A binder for this site has to satisfy two demands at once. The target offers a greasy, aromatic surface that water covers poorly, and charged groups of both signs stand close around it. A good partner must bury the first without leaving the second unpaired. The target is a DUF6438 domain-containing protein from Hymenobacter, and the binder is a 65-residue minibinder. All structures and all shifts in binding described here come from a computer model that scores predicted interfaces; none has been measured.

Target sequence: MRLLSLLLPLLLACSAQAQQPARPKATPPAHAKPKPSKAAVASKPAPAAQPVITLERTPCFGRCPHYKAYIFPDGRVQYEGFRYAPMEGQAESRLPPAMVQKMLQQAKSIGFQQLKSEYTGDISDLPSTILTIRYGATTKTVKAEQGTPAALQELLTFVTTEVESNVGTSVR

Starting binder, the first template: DEIFEEILREVIKILKSKEKRKRGHESEDIIYYLLFKGKFPDLSDEEKDFYFRRLKELIEKEKAA

Predicted structure:
């Protein structure tokens, strides 16, 4: 049958690589891929250097805490406290990574990325809470001072409470 | 020093508009707020610290007089 003859050549055409004999027994093609190696040079990660959440609380006409906190995906918190902050000076602490994910999930659930950039008003002596969240190469910053939506206020209370209660709890 | 005098004028204006203010640390909180909550965005952090200390000293001197 002519069809059988054509199929035979097609099988041999596949052989175009068949003999690439290449069949290296090198069994595992080179685990070169598994870069577990230390050569994995430590070109360590820009990502490890970028916070996923940044929090600032500003002064007011009274005893409002003034501080900045930088929260990383792995749970590290870098903190700089000023006047009336829970701790003055620089500190480093750690939140559980699951807590950071919970913060991010709550932000997502309230549509944080689509909020207004500012919730401010005419009162001049109020503190602001400023929250920044990284979404890949971009960030969203929201300044909450006056007229803050309830869902945003709940998120801000969650983040500030966890940061402030964790500061000074030095877990090497 | 025009910046120092501008800060001082703002502090005095705020203190006059409030009826109580008999203690220096209330003035310190107002000064700190003005410097660090964006009222003077052209100042560096070092300049803000400098003016905060200088104004604190002025307030302490005035209380001693």
């Amino acid at each position: 049958m002519r069809l059988l003859s054509l199929l035979l050549p097609l099988l041999l055409a596949c052989s175009a690589q068949a003999q690439q004999p290449a069949r290296p027994k090198a069994t595992p093609p080179a685990h070169a891929k598994p870069k577990p190696s230390k050569a994995a040079v430590a070109s360590k990660p820009a990502p490890a250097a970028q916070p996923v959440i940044t929090l600032e609380r500003t002064p007011c006409f009274g005893r409002c805490p003034h501080y900045k906190a930088y929260i990383f995906p792995d749970g590290r918190v870098q903190y700089e406290g000023f006047r009336y902050a829970p701790m003055e000076g620089q500190a480093e602490s750690r939140l559980p990574p699951a807590m950071v994910q919970k913060m991010l999930q709550q932000a997502k659930s309230i549509g944080f990325q689509q909020l207004k950039s500012e919730y401010t008003g005419d009162i001049s002596d109020l503190p602001s809470t400023i929250l920044t969240i990284r979404y890949g190469a971009t960030t969203k910053t929201v300044k909450a001072e006056q007229g803050t939506p309830a869902a945003l206020q709940e998120l801000l209370t969650f983040v500030t409470t966890e940061v402030e209660s964790n500061v000074g709890t030095s877990v090497r | 020093d025009e910046i120092f005098e501008e800060i001082l004028r703002e502090v005095i204006k705020i203190l006059k508009s409030k009826e109580k203010r008999k203690r220096g640390h209330e003035s310190e909180d107002i000064i700190y707020y003005l410097l660090f909550k964006g009222k003077f965005p052209d100042l560096s952090d070092e300049e803000k610290d400098f003016y905060f200390r200088r104004l604190k000293e002025l307030i302490e001197k005035e209380k001693a007089a």

On the target, Pro59, Cys60 and Phe61 form the hydrophobic part of the site, with His66 nearby. Arg83 brings positive charge, while Asp125 and Glu145 bring negative charge. The binder meets this surface mostly with helix 3. There, Tyr33 and Ile30 reach Phe61, Tyr32 and Phe36 reach His66, Glu28 and Asp29 pair with Arg83, and Lys37 pairs with Glu145. Ile14 on helix 1 adds another contact with Phe61.

Each candidate below changes the current template. Before reading the verdict, try predicting it from the chemistry.

### Candidate 1: Tyr33→Trp + Phe36→Ser

Both mutations fall on helix 3. In the template, Tyr33 lies against the target's Pro59, Cys60, Phe61 and Asp125, and its side chain hydrogen-bonds to the backbone of Ser124. Phe36 covers His66. The candidate swaps one aromatic ring for a bulkier one and replaces the other with a small polar group.

It ranks far lower than the template, which is kept. The model finds no reliable placement for either new side chain, so there are no new contacts to read. One likely factor is that serine is too small to replace the aromatic surface over His66, but the pair cannot be separated, and tryptophan may be equally at fault.

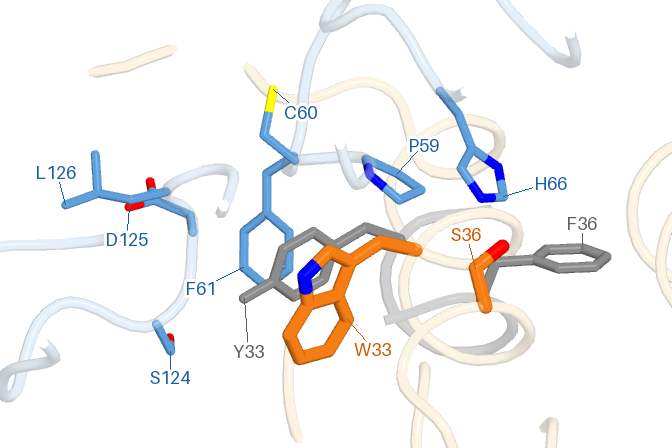
Binder mutations Tyr33→Trp and Phe36→Ser, old side chains gray and new ones orange, near the target's Pro59, Phe61, His66 and Ser124 in blue. Each close-up shows one of several predicted models, with close polar atoms joined by dashes; the text goes by what most predictions agree on, which may be fewer bonds.

### Candidate 2: Glu28→Trp

Glu28 sits near the start of helix 3, where its negative charge forms a salt bridge with the target's Arg83. Tryptophan offers a large aromatic surface in its place, but no charge.

This single mutation is predicted to destabilize the complex severely, and the template stays unchanged. Trp28 has no dependable position in the model. The probable reason is electrostatic: a neutral ring cannot replace the acid that pairs with Arg83.

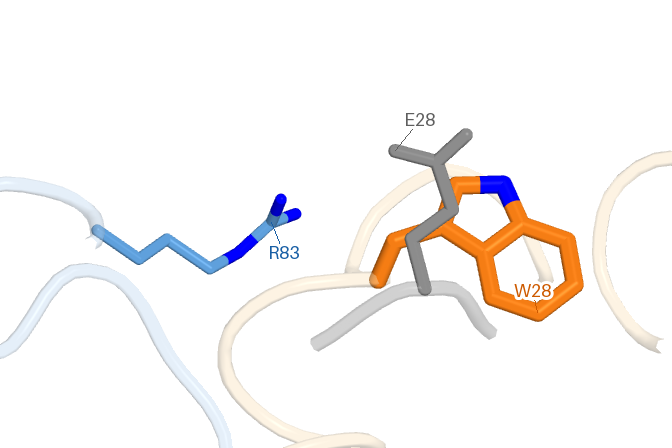
Binder mutation Glu28→Trp, with the variant laid onto the earlier design's pose, beside the target's Arg83.

### Candidate 3: His25→Trp

Residue 25 lies in the loop before helix 3. The template's His25 has no lasting contact with the target, so the mutation tests whether a larger aromatic side chain can find one.

The candidate ranks better and becomes the new template. Trp25 now rests against the target's Phe61 and Asp125 and also hydrogen-bonds to Asp125. Tryptophan suits such a mixed spot, since it combines a broad hydrophobic ring system with a polar N–H group. The added contacts plausibly account for the predicted gain.

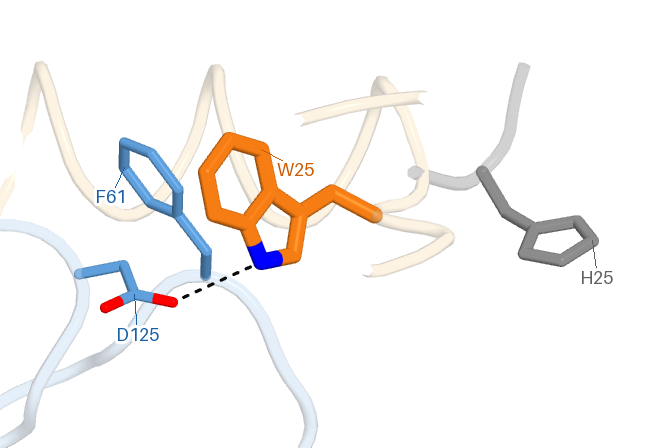
Binder mutation His25→Trp, with the old binder laid onto the new pose, near the target's Phe61 and Asp125.

### Candidate 4: Tyr33→His

This candidate returns to the middle of helix 3. In the current template, Tyr33 touches Pro59, Cys60 and Phe61 on the target and keeps its side-chain hydrogen bond to the backbone of Ser124. Histidine is also aromatic, but smaller and more polar.

The mutation is expected to hurt binding badly, so the template does not change. The model cannot place His33 with confidence. A likely explanation is that the smaller, more polar ring is a poor substitute against the hydrophobic surface of Pro59 and Phe61.

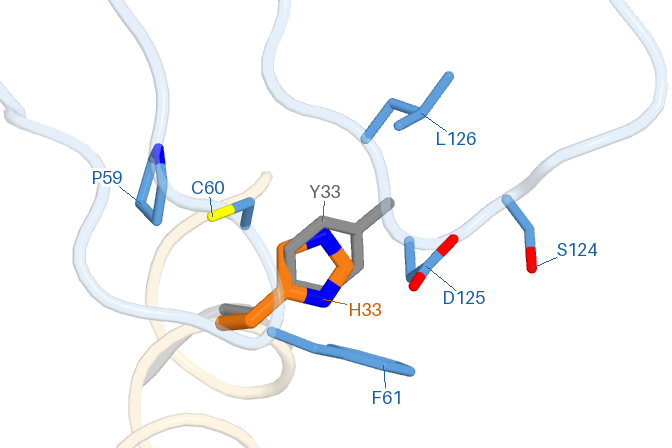
Binder mutation Tyr33→His, near the target's Pro59, Cys60, Phe61 and Ser124.

### Candidate 5: Trp25→Tyr + Phe36→Leu + Lys37→Leu

Three contact residues change together. Trp25 touches Phe61 and Asp125, with a hydrogen bond to the latter. Phe36 covers His66. Lys37, farther along helix 3, lies against Thr58 and Pro59, hydrogen-bonds to the backbone of Leu126 and to Ser128, and forms a salt bridge with Glu145.

The candidate falls far below the template in the predicted ranking and is set aside. None of the three new side chains settles into a trustworthy position. Losing the lysine is a reasonable suspect, because leucine can neither pair with Glu145 nor hydrogen-bond through its side chain. Still, the three effects remain tangled.

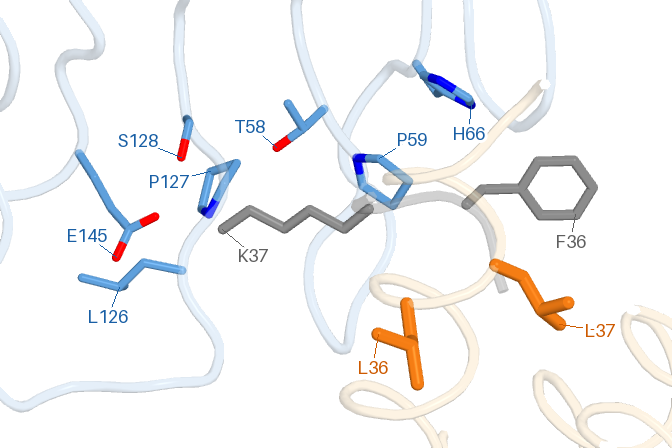
Binder mutations Phe36→Leu and Lys37→Leu, with the variant laid onto the earlier design's pose, near the target's His66, Leu126, Ser128 and Glu145.

### Candidate 6: Arg23→Gln + Tyr33→Lys

In this template, Arg23 on helix 2 forms a salt bridge with the target's Asp125. Tyr33 keeps its contacts with Pro59, Cys60 and Phe61 and its hydrogen bond to the backbone of Ser124. The candidate removes a positive charge at residue 23 and introduces one at residue 33.

It ranks far worse, and the template carries on as before. Neither replacement has a clear pose. Glutamine is neutral and cannot keep the salt bridge, while lysine puts a charge where an aromatic ring met hydrophobic surface. Either change could plausibly do harm, and this test does not divide the blame.

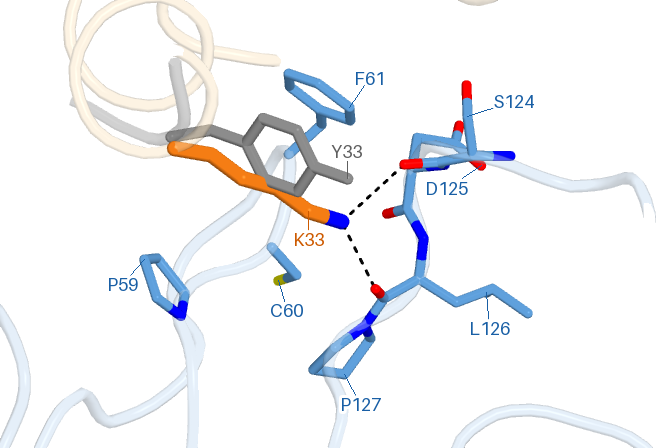
Binder mutation Tyr33→Lys, near the target's Pro59, Phe61, Ser124 and Asp125.

### Candidate 7: Ile14→Val

Ile14 on helix 1 rests against the target's Phe61. Valine is also branched and hydrophobic, but slightly smaller.

The predicted ranking is essentially unchanged, so the template is retained. Val14 still touches Phe61, and Glu28 gains some side-chain contact with Arg83. The likely reason for the neutral result is that valine preserves the hydrophobic character needed beside Phe61.

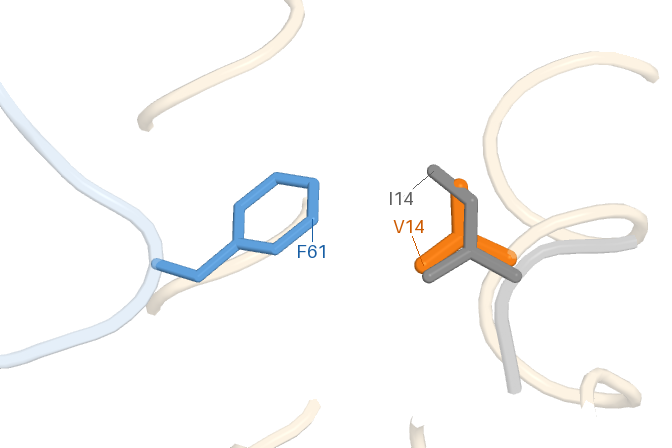
Binder mutation Ile14→Val, beside the target's Phe61.

### Candidate 8: Tyr33→Phe + Leu58→Glu

Tyr33 again starts with its contacts to Pro59, Cys60 and Phe61 and its hydrogen bond to the backbone of Ser124. Phenylalanine keeps the ring but drops the hydroxyl group. The second mutation, on helix 4, replaces Leu58, which has no steady contact with the target, with an acid.

Together the mutations are predicted to stabilize the complex, and the candidate becomes the template. Phe33 keeps all three hydrophobic contacts and adds one with Asp125, though the hydrogen bond is gone. Glu58 still does not meet the target, and Lys37 loses its contact with Pro59. The hydroxyl therefore seems dispensable in this combination, but the share of the gain due to each mutation is unknown.

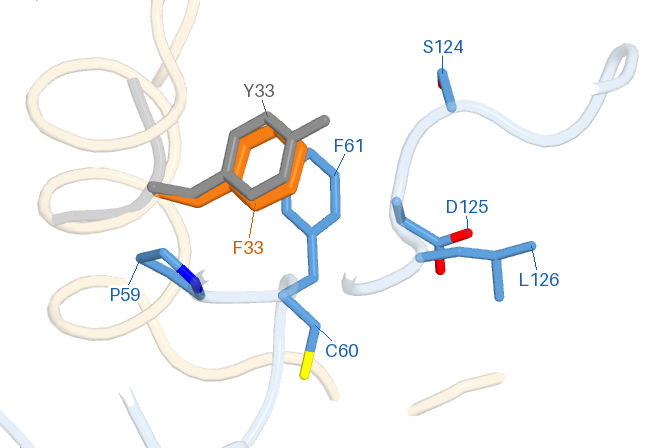
Binder mutation Tyr33→Phe, near the target's Pro59, Cys60, Phe61 and Asp125.

### Candidate 9: Ile14→Val + Glu19→Arg

Ile14 touches Phe61, as before. Glu19, on helix 2, has no steady contact with the target. The candidate pairs the small hydrophobic trim at residue 14 with a reversal of charge at residue 19.

This combination ranks far lower, leaving the template in place. Val14 still meets Phe61 and Glu28 gains contact with Arg83, but Arg19 finds no steady partner and Arg23 loses its salt bridge with Asp125. That lost charge pair may contribute, although the contacts do not fully explain so large a predicted drop.

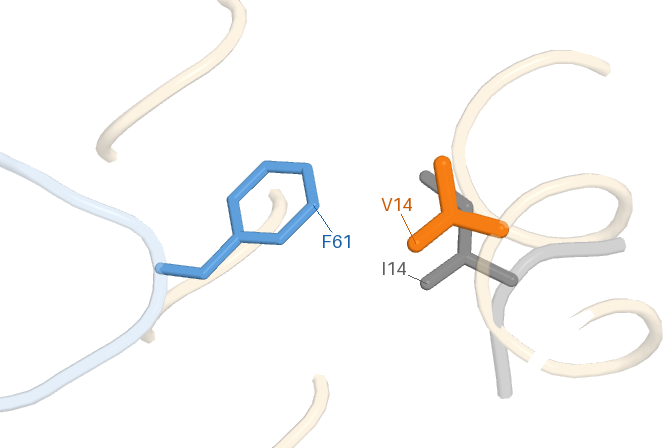
Binder mutation Ile14→Val, with the old binder laid onto the new pose, beside the target's Phe61.

### Candidate 10: Lys20→Phe

Lys20 lies on helix 2 without a steady target contact. The mutation exchanges a flexible, positively charged side chain for a hydrophobic ring.

The candidate ranks higher and is carried forward as the template. Phe20 does not touch the target either. Elsewhere, Glu28 gains contact with Arg83 while Asp29 loses contact with Gly62. These small shifts do not clearly explain the predicted improvement, so its cause stays open.

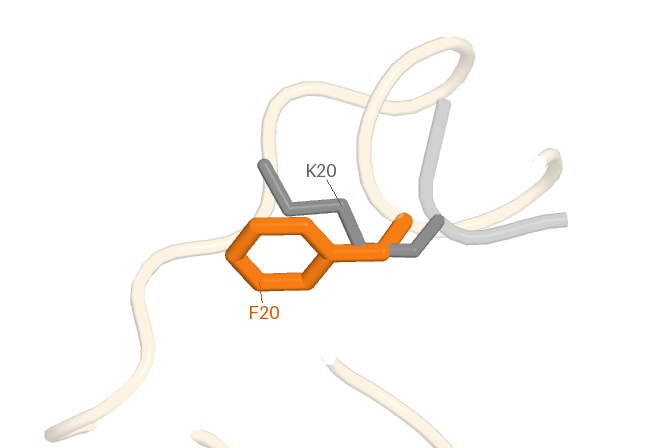
Binder mutation Lys20→Phe, with no target residue close enough to be drawn.

### Candidate 11: Ala65→Gln

Ala65 is the binder's last residue, in a loop, and makes no steady contact with the target. Glutamine is longer and polar.

The change makes no real difference to the predicted ranking, and the template remains. Gln65 also finds no lasting contact, which fits a position that appears to lie outside the working interface.

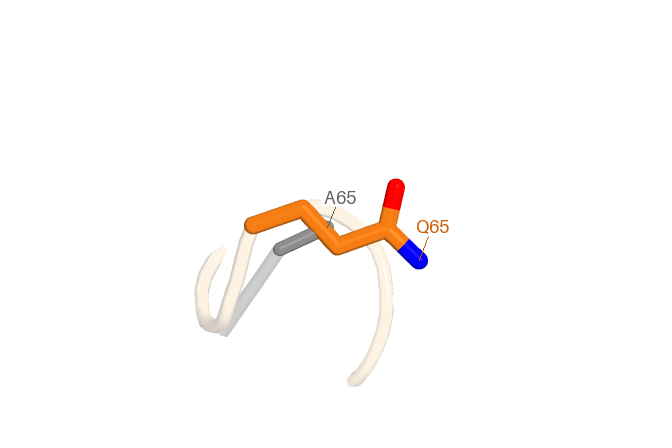
Binder mutation Ala65→Gln, with the old binder laid onto the new pose and no target residue close enough to be drawn.

### Candidate 12: Glu19→Arg

Here the charge reversal on helix 2 is tested alone. Glu19 has no steady target contact in the template.

The candidate ranks level with the template, which is not replaced. Arg19 does form a salt bridge with the target's Asp125, yet no predicted benefit follows. One possible reason is redundancy, since Arg23 already supplies a positive charge to the same acid.

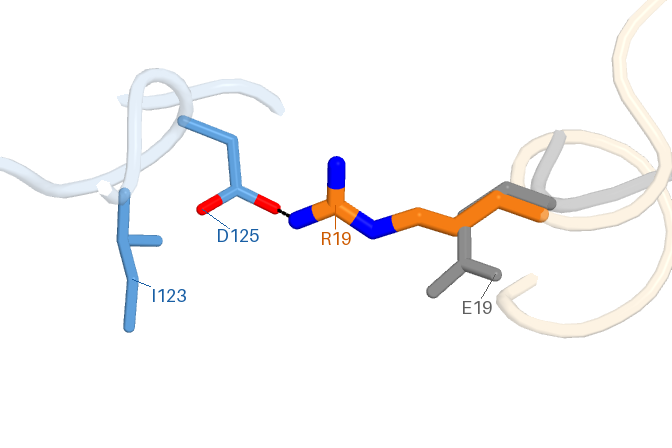
Binder mutation Glu19→Arg, near the target's Ile123 and Asp125.

### Candidate 13: Ile14→Val

The trim on helix 1 is tried alone again, now in a template carrying Trp25, Phe33, Glu58 and Phe20. Ile14 still rests against Phe61.

Once more, the mutation is predicted to leave binding about where it was, and the template keeps its isoleucine. Val14 maintains the contact with Phe61. The slight loss of bulk appears tolerable here too.

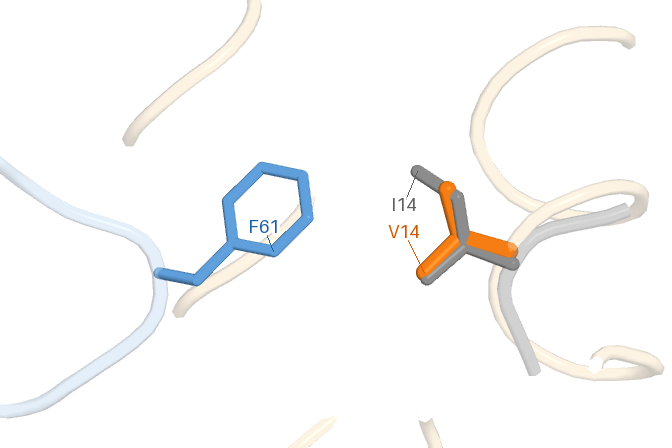
Binder mutation Ile14→Val in the later template, beside the target's Phe61.

### Candidate 14: Glu28→Leu + Tyr32→Arg + Phe52→Tyr

Glu28 both touches Arg83 and forms a salt bridge with it. Tyr32 lies against Pro59, His66 and Arg83 and hydrogen-bonds to His66. Phe52, on helix 4, makes only marginal contact with Arg83. All three change at once.

The complex is predicted to be strongly destabilized, and the template survives intact. No new side chain has a convincing pose. Charge offers a likely reason: the candidate removes an acid that pairs with Arg83 and adds another positive group close by. The separate contributions cannot be resolved.

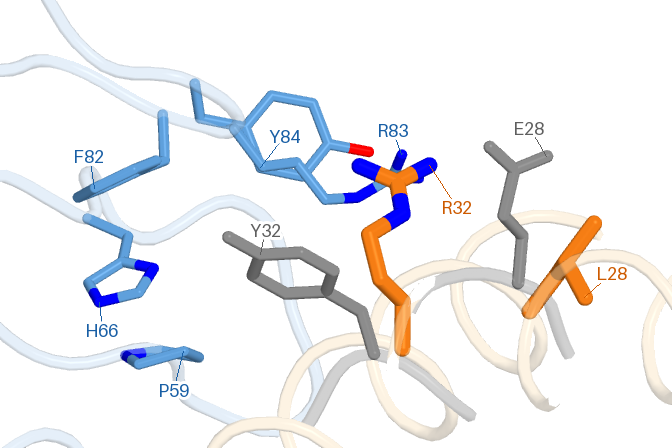
Binder mutations Glu28→Leu and Tyr32→Arg, with the variant laid onto the earlier design's pose, near the target's Pro59, His66 and Arg83.

### Candidate 15: Ile3→Leu + Phe36→His + Lys61→Arg

Of these three residues, only Phe36 touches the target, where it covers His66. Ile3 on helix 1 and Lys61 on helix 4 have no steady target contacts, and their replacements are conservative.

The set is expected to help, and it becomes the template. His36 meets both Pro59 and His66, while Leu3 and Arg61 remain away from the target. The wider contact at residue 36 may contribute, since histidine keeps an aromatic ring, but the other two mutations cannot be excluded as sources of the gain.

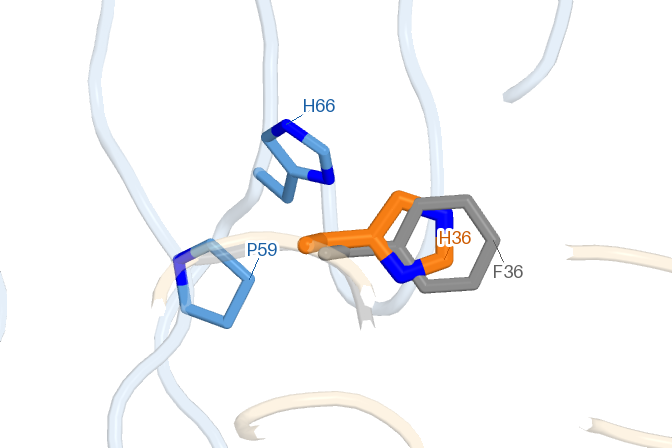
Binder mutation Phe36→His, near the target's Pro59 and His66.

### Candidate 16: Ile30→Phe

Ile30 on helix 3 rests against the target's Phe61. Phenylalanine remains hydrophobic but is larger and aromatic.

The candidate ranks far worse, so the template stands. Phe30 still touches Phe61 and Asp29 gains contact with Gly62, but Ile14 loses its own contact with Phe61. The bulkier ring may crowd out that neighbor, though this one lost contact may not account for the whole predicted drop.

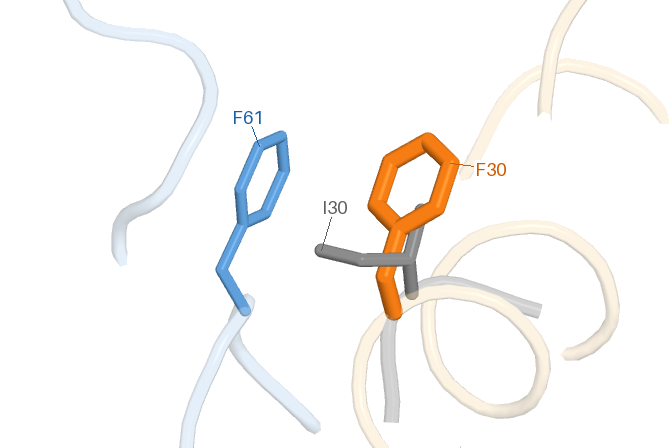
Binder mutation Ile30→Phe, beside the target's Phe61.

### The final template

The best design overall is the template set by candidate 15. It is predicted to bind far better than the starting binder, and its modelled interface is confident. It carries Leu3, Phe20, Trp25, Phe33, His36, Glu58 and Arg61.

Final binder: DELFEEILREVIKILKSKEFRKRGWESEDIIYFLLHKGKFPDLSDEEKDFYFRRLKEEIEREKAA

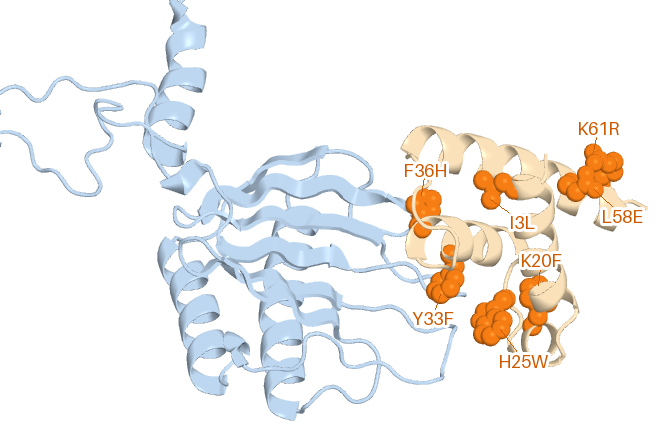
The whole final complex, with the target in pale blue, the binder in pale orange and the side chains that differ from the start as orange spheres.

### What this target wants from a binder

The predictions favor a hydrophobic center ringed by matched charges. Around the target's Phe61, residue 33 should carry a phenylalanine or tyrosine ring; histidine alone fares far worse, and tryptophan and lysine fail in combinations. Residue 30 favors isoleucine over phenylalanine, while residue 14 accepts isoleucine or valine. Tryptophan at residue 25 is the clearest single gain, adding contact with both Phe61 and Asp125.

At the edges, charge matters. An acid at residue 28 suits Arg83, and tryptophan there is strongly disfavored. Asp29 supports the same pairing, although it was never varied. Lys37 answers Glu145 and Arg23 answers Asp125; their replacements fared badly only alongside other mutations, so keeping them is sensible rather than proven. A second arginine for Asp125, at residue 19, brings no predicted benefit by itself.

Near His66, Tyr32 is worth keeping, and histidine at residue 36 belongs to a favorable set, though its own effect is not isolated. Above all, avoid losing charge partners or putting charge against the hydrophobic center. Mutations away from the interface can also matter, as Phe20 shows, even when the contacts do not reveal why.